How does a nanobody grip a surface made mostly of β-strands, where greasy side chains lie among amides and charges? It has to cover the nonpolar patches without stranding polar groups away from water. The target here was a GrlR family regulatory protein from Pantoea. All structures and binding effects that follow were estimated by computation, and only experiments could confirm them.

Target sequence: MKDGLYVANFQSNNKGLGSGTVLVRNDAINGGDYAYYYQGRVLGAELRLRVKQYNRNALSIFGPLNDFHLILSINEHESNGYFLEGYVEEHPSFHLQVIAKKVSEIIV

Starting nanobody: QVQLQESGGGLVQPGGSLRLSCAASGSISSIYVIGWYRQVPGKERELVATISINGGTLFADSARGRFTISRGNAKNTVYLQMNNLKPEDTAVYYCWSLSSSDVLSGTWGQGTQVTVSS

A model of the two together, with the target as the first chain:
Amino acid sequence: MKDGLYVANFQSNNKGLGSGTVLVRNDAINGGDYAYYYQGRVLGAELRLRVKQYNRNALSIFGPLNDFHLILSINEHESNGYFLEGYVEEHPSFHLQVIAKKVSEIIV
Amino acid sequence: QVQLQESGGGLVQPGGSLRLSCAASGSISSIYVIGWYRQVPGKERELVATISINGGTLFADSARGRFTISRGNAKNTVYLQMNNLKPEDTAVYYCWSLSSSDVLSGTWGQGTQVTVSS
Repeated sequence: MKDGLYVANFQSNNKGLGSGTVLVRNDAINGGDYAYYYQGRVLGAELRLRVKQYNRNALSIFGPLNDFHLILSINEHESNGYFLEGYVEEHPSFHLQVIAKKVSEIIV
Repeated sequence: QVQLQESGGGLVQPGGSLRLSCAASGSISSIYVIGWYRQVPGKERELVATISINGGTLFADSARGRFTISRGNAKNTVYLQMNNLKPEDTAVYYCWSLSSSDVLSGTWGQGTQVTVSS
């Protein structure tokens, strides 16, 4: 994925919509939303992302899951847009789709 | 901007079939995902089925095996074929899309009522 600041939207086969913000730098991904933070790395065309809940009061697209990993394939669709899809590593029947759009460069 | 227009709802007996249509207009080439959610009164909207620009589909467990989702040739119309309908499928069905210009909330149609009753 190209370096930048992204907004992301996710939906899953287990109901619900979510959105978040991520920073991509040198194939490292860090971000979060109202309920979870995310940390991971891109390896080739794949992203493995740790997702950990920090806000127990937030409604969750992931149900009772509070510390897990996403395995996502990366597809560049526009010059600033990515479509990702995959599953929860610990619960492979839990599938999701992610749309990420770059909104800015990184500030040092 | 994307605008969505649903059609095809109505009253049907248990075991029957309906086909919902959603016509998208505006910047349709920017749509990443389009599909259907449904809402029973007093409950939150829930996923029924979506289709991505890559042709990948998601289905709720309650819809899998009974419903199919497809796009028209021009990719500006999406169809939900609903077979073997049950009373618990009664809801307002909303077309929903997610585009590059509306990544956070997406765009909703006005909804169409589906009622499954003997």

Residues are numbered sequentially along each chain, without an antibody numbering scheme. Substitutions are always in the nanobody.

## Candidate 1

We began with V33P+S101A+L104R. In CDR1, V33 grazed the target's Q11, F83, Q97 and I99. In CDR3, S101 brushed target K101, while L104 lay against V7 and hydrogen-bonded to N9 through its backbone.

Predicted affinity was lower, and no reliable binding arrangement emerged. Proline may have distorted its loop, or arginine may have suited the nonpolar V7 poorly.

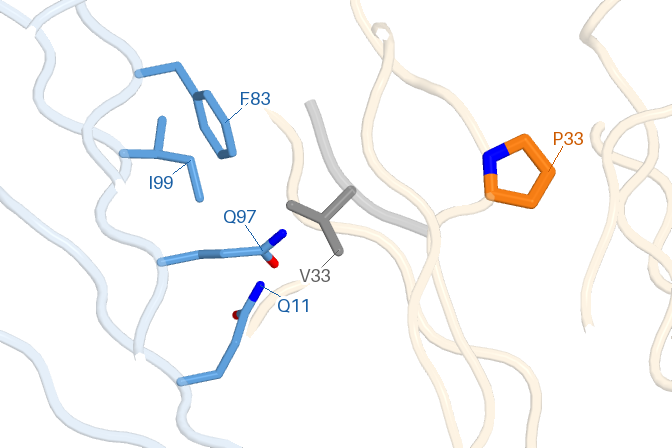
V33P overlaid on the earlier pose near target Q11, F83, Q97 and I99, with the old side chain gray, the new one orange and target residues blue. In every panel, a dashed line is a polar contact in that particular model; the text counts only contacts that most of the models share.

## Candidate 2

Next came N54Y+L58Q+V103Y. In CDR2, N54 skimmed target N75, H77 and F83, and L58 rested on Q11, S12, H95 and Q97. The nanobody's V103 met target N9, I99 and K101.

This scored below the starting design, with its placement uncertain. Losing leucine's nonpolar surface is one possible cause among the three changes.

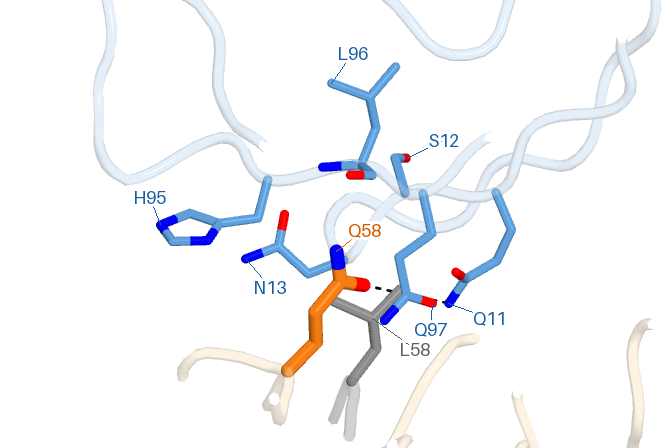
L58Q beside target Q11, S12, H95 and Q97.

## Candidate 3

V33F+S100E altered the lightly contacting valine and a CDR3 serine whose backbone bonded to target K101.

The pair was predicted to weaken binding and could not be positioned with confidence. A ring may not fit at position 33, though the glutamate could equally be responsible.

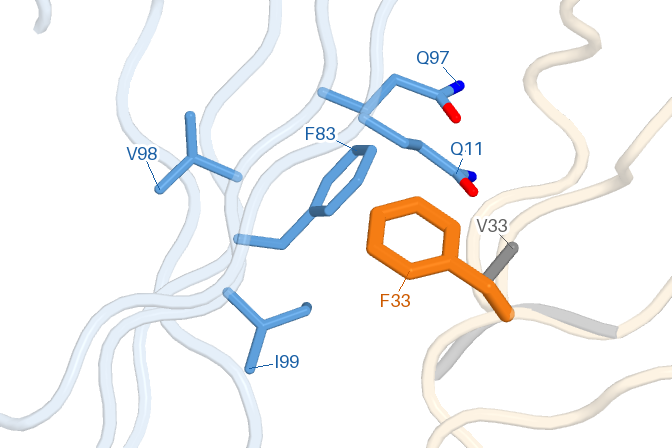
V33F near target Q11, F83, Q97 and I99.

## Candidate 4

N54F+G106A replaced the asparagine at the fringe of target N75, H77 and F83, along with a CDR3 glycine that made no lasting contact.

The modelled interface improved greatly, making this the best design so far, and both substitutions were kept. F54 settled against all three target residues, while A106 stayed clear. Backbone bonds from CDR3 to target N9 and K101 disappeared, but framework L47 reached target Q11. Ring packing against histidine and phenylalanine plausibly drove the gain, although the substitutions were never separated.

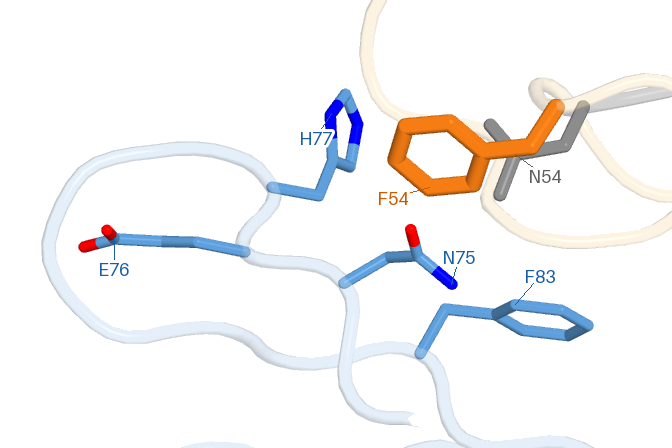
N54F among target N75, E76, H77 and F83.

## Candidate 5

Y32W changed a CDR1 tyrosine that lay against target H77, G81 and I99 and hydrogen-bonded to the backbone of H77.

Predicted affinity fell. Tryptophan additionally reached target Y82 and F83 but lost the hydrogen bond, suggesting that a broader footprint did not repay the missing polar anchor.

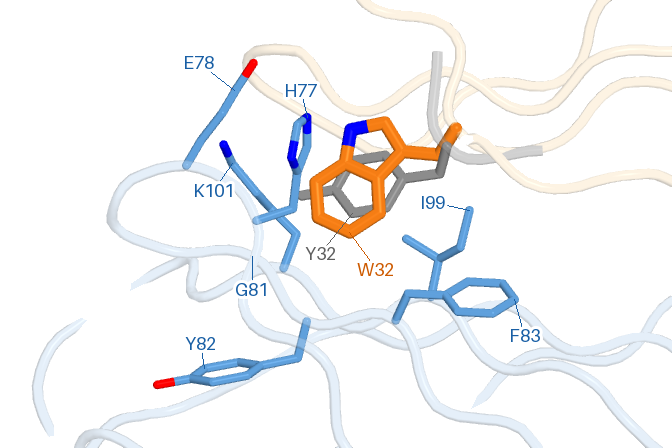
Y32W beside target H77, G81, Y82, F83 and I99.

## Candidate 6

T50R replaced a CDR2 threonine hydrogen-bonded to target Q97.

It scored far below the best design so far and yielded no dependable pose. A long, charged side chain probably could not fit where a short hydroxyl had served.

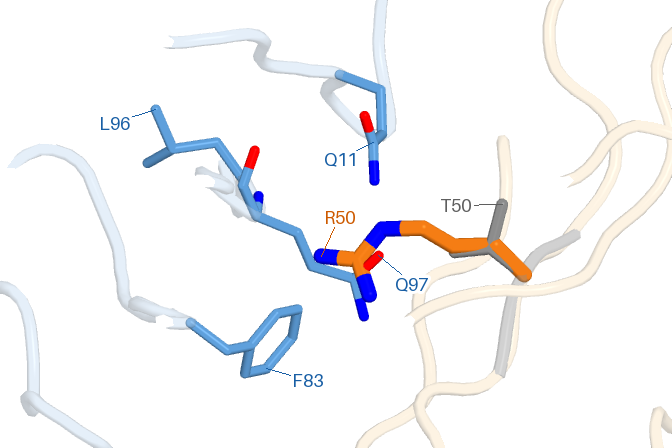
T50R overlaid on the earlier pose near target Q11, F83 and Q97.

## Candidate 7

Y32T+F59L+S100Y touched all three loops. Y32 held the target's H77 backbone, F59 grazed N13, and S100 now bonded to E78 and leaned on K101.

Predicted affinity was essentially unchanged, and the set was not kept. T32 hydrogen-bonded to target H77, L59 stayed marginal, and Y100 spread across the region, bonding to the backbone of N80 and G81. Those gains may have been offset as L104 left target I99 and K101.

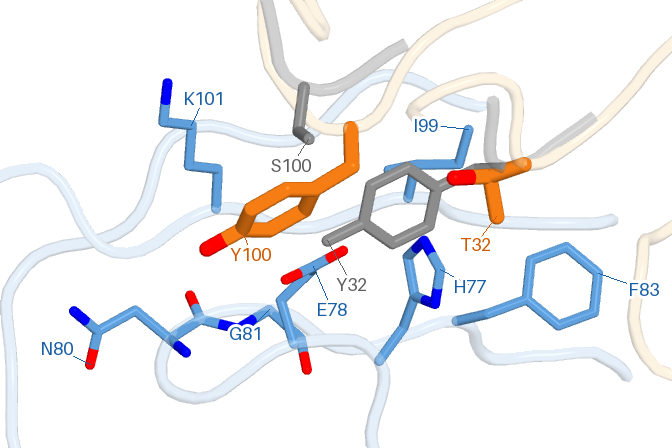
S100Y and Y32T near target H77, E78, N80, G81 and K101.

## Candidate 8

Y32F+V33R removed the hydroxyl from the tyrosine bonded to target H77 and put a charge where valine skimmed Q11, Q97 and I99.

The modelled interface deteriorated sharply, leaving no trustworthy arrangement. Either the lost hydroxyl or a crowded arginine could explain it.

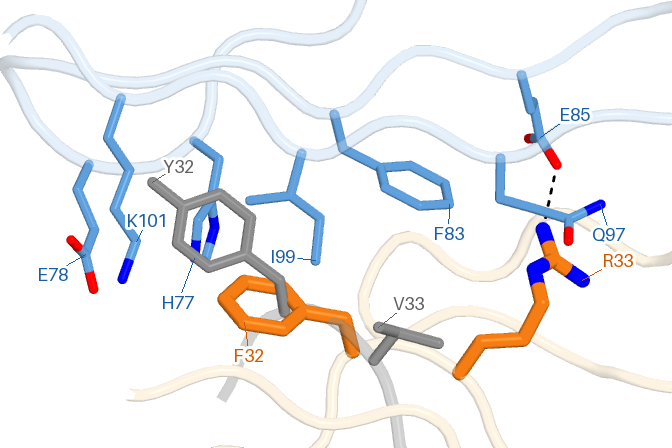
Y32F and V33R near target H77, F83, Q97 and I99.

## Candidate 9

L98G removed a CDR3 side chain resting on target N9 and I99.

The design scored about level with the best design so far and was set aside. Glycine only brushed I99, but Y32 and V33 gained contact with target F83, so repacking may have compensated.

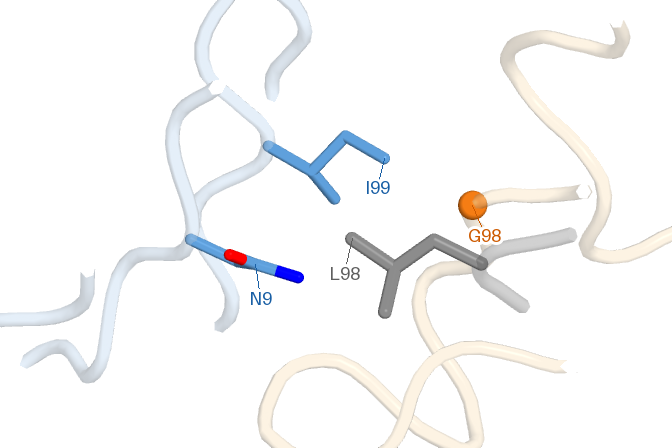
L98G beside target N9 and I99.

## Candidate 10

G56R+T57L+F59V changed three CDR2 residues with only glancing contacts: G56 with target E85 and Q97, T57 with Q97, and F59 with N13.

The combination was predicted to strengthen binding and was carried forward. R56 lay against target F83 and formed a salt bridge with E85, L57 bonded to Q97 through its backbone, and V59 remained peripheral. T50 switched its hydrogen bond from target Q97 to Q11, which Y37 also engaged. The charge pairing is an attractive explanation, but its share was not isolated.

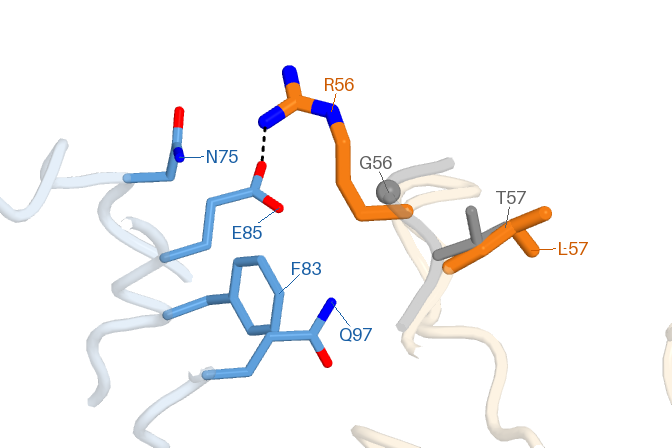
G56R and T57L near target F83, E85 and Q97.

## Candidate 11

S52A took the hydroxyl off a CDR2 serine pressed against target F83.

Predicted affinity rose, and this became the best design so far. Alanine kept the contact, I53 joined it on F83, and F54 regained target N75, which it had left in the previous step. A methyl group likely suited the aromatic surface better and let its neighbours close in.

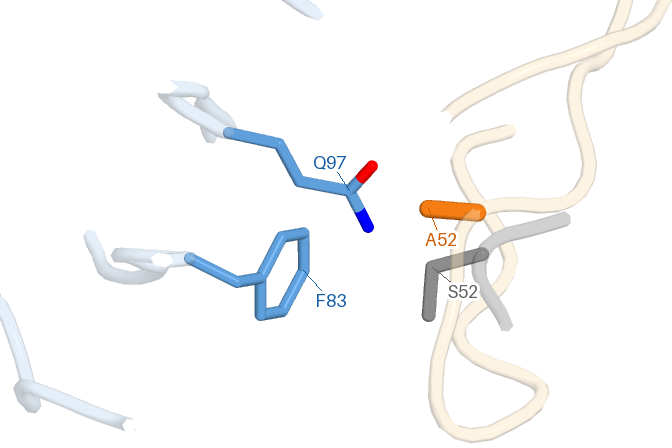
S52A beside target F83 and Q97.

## Candidate 12

In L57V+L58Y, the first leucine had a backbone bond to target Q97, and the second covered Q11, S12, N13, H95 and Q97.

Binding was predicted to weaken greatly, and the nanobody's position became uncertain. Like the earlier glutamine, tyrosine may have fitted this leucine site badly, though neither was tried alone.

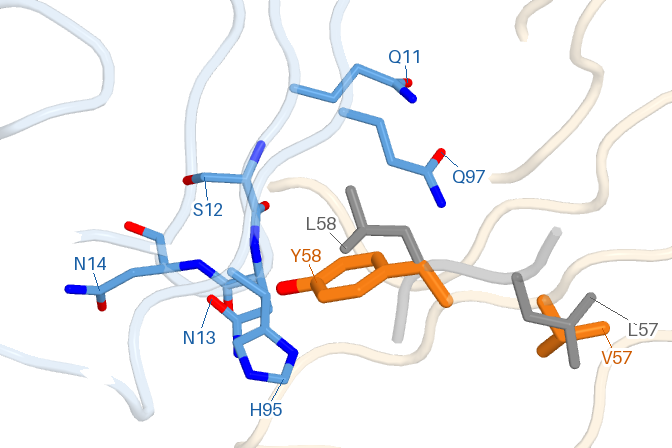
L58Y and L57V overlaid on the earlier pose near target Q11, N13, H95 and Q97.

## Candidate 13

I53Q+S100T changed an isoleucine nestled against target H77, F83 and I99, and a serine by now only brushing K101.

The modelled interface deteriorated. T100 made a backbone bond to target K101, but Q53 merely grazed H77, and F54 came off N75 and F83. A polar amide probably loosened this hydrophobic cluster.

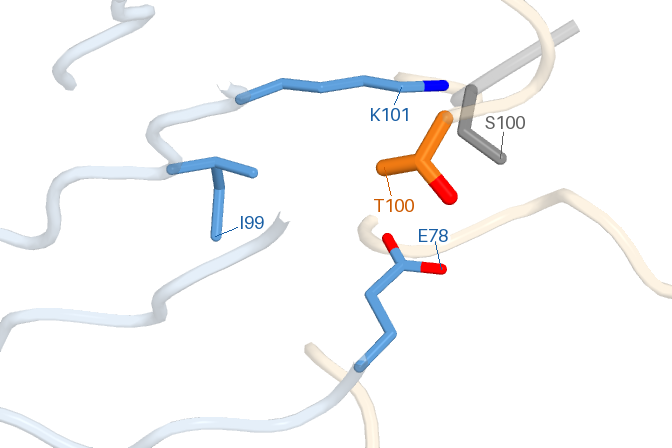
S100T near target E78, I99 and K101.

## Candidate 14

Y32F+I53L+S100T revisited that isoleucine and serine, together with the tyrosine, which now touched target H77 and I99 and bonded to E78.

Predicted affinity was much lower. F32 kept its packing but lost the bond, and L53 retained only H77. T100 bonded to target E78 and K101, evidently without compensating. Both the hydroxyl and isoleucine's branching may matter.

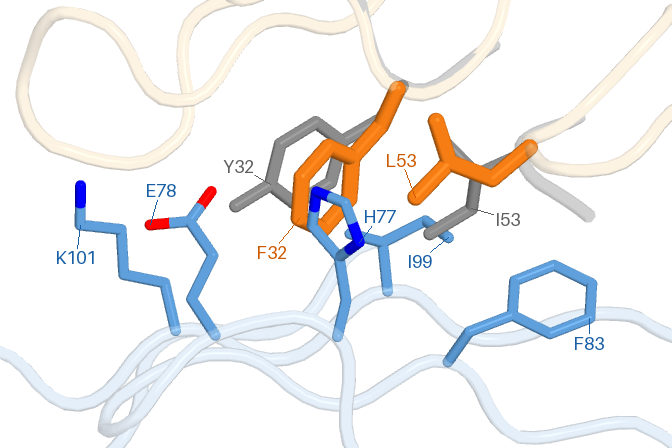
Y32F and I53L near target H77, E78, F83 and I99.

## Candidate 15

S101G trimmed a CDR3 serine that had no persistent contact.

The modelled interface held about steady, and the substitution was not adopted. G101 and S100 bonded to target K101, while framework E46 lost packing against target K15, perhaps an even trade.

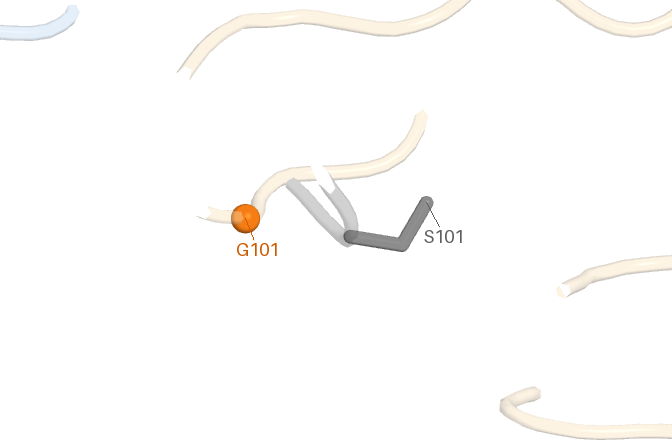
S101G, with no target residue close enough to draw.

## Candidate 16

F54W enlarged the ring lying on target N75, H77 and F83.

It scored below the best design so far. Tryptophan exchanged N75 for I99, A52 and I53 lost target F83, and R56 lost packing against E85. The larger ring seems to have displaced its neighbours.

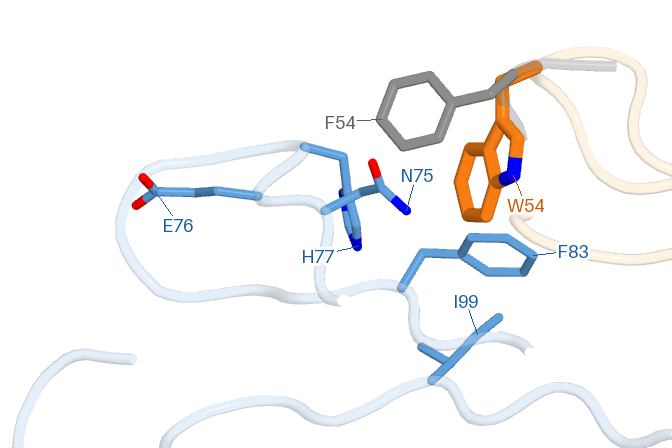
F54W among target N75, H77, F83 and I99.

## Candidate 17

I28V+S30R altered two CDR1 residues that made no sustained contact with the target.

Predicted affinity stayed about the same, and neither was kept. Both new side chains also remained off the interface, which probably explains the indifference.

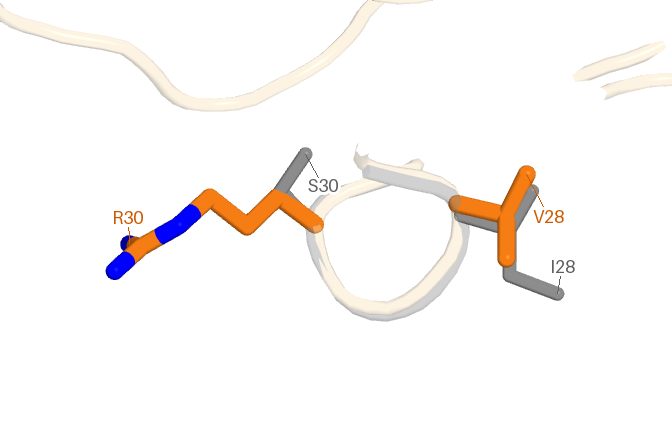
S30R and I28V, with no target residue close enough to draw.

## What the target wants

The best design overall was candidate 11, carrying S52A+N54F+G56R+T57L+F59V+G106A. Its interface was modelled with confidence, and its predicted affinity was far higher than at the start.

Final nanobody: QVQLQESGGGLVQPGGSLRLSCAASGSISSIYVIGWYRQVPGKERELVATIAIFGRLLVADSARGRFTISRGNAKNTVYLQMNNLKPEDTAVYYCWSLSSSDVLSATWGQGTQVTVSS

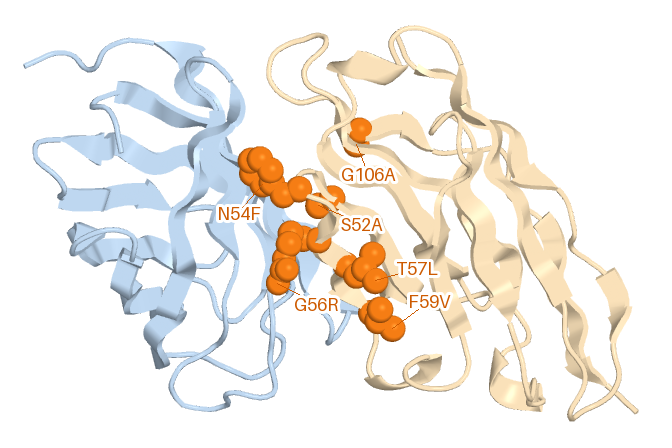
The final complex, with the target pale blue, the nanobody pale orange and side chains differing from the start as orange spheres.

The predictions favored a snug nonpolar cluster around the target's H77, F83 and I99: a small alanine at nanobody position 52, isoleucine at 53 and phenylalanine at 54. At its rim they favored polar partners, with R56 pairing with target E85 and a hydrogen-bonding side chain at 32, here tyrosine reaching E78.

Further along the site, the favored design kept L58 over target Q11, H95 and Q97, and V103 and L104 against target V7. The framework contributed too, with Y37 and W108 joining CDR3's W96 on target L17, and E46 pairing with target K15. Positions 28, 30, 98 and 101 looked tolerant of the changes tried.

The predictions argued against tryptophan at 32 or 54 and arginine at 50. Less certainly, since these came in combinations, they disfavored phenylalanine at 32 and replacing V33, I53 or L58. On this surface, they favored side chains that fitted with their neighbours over those that simply added bulk.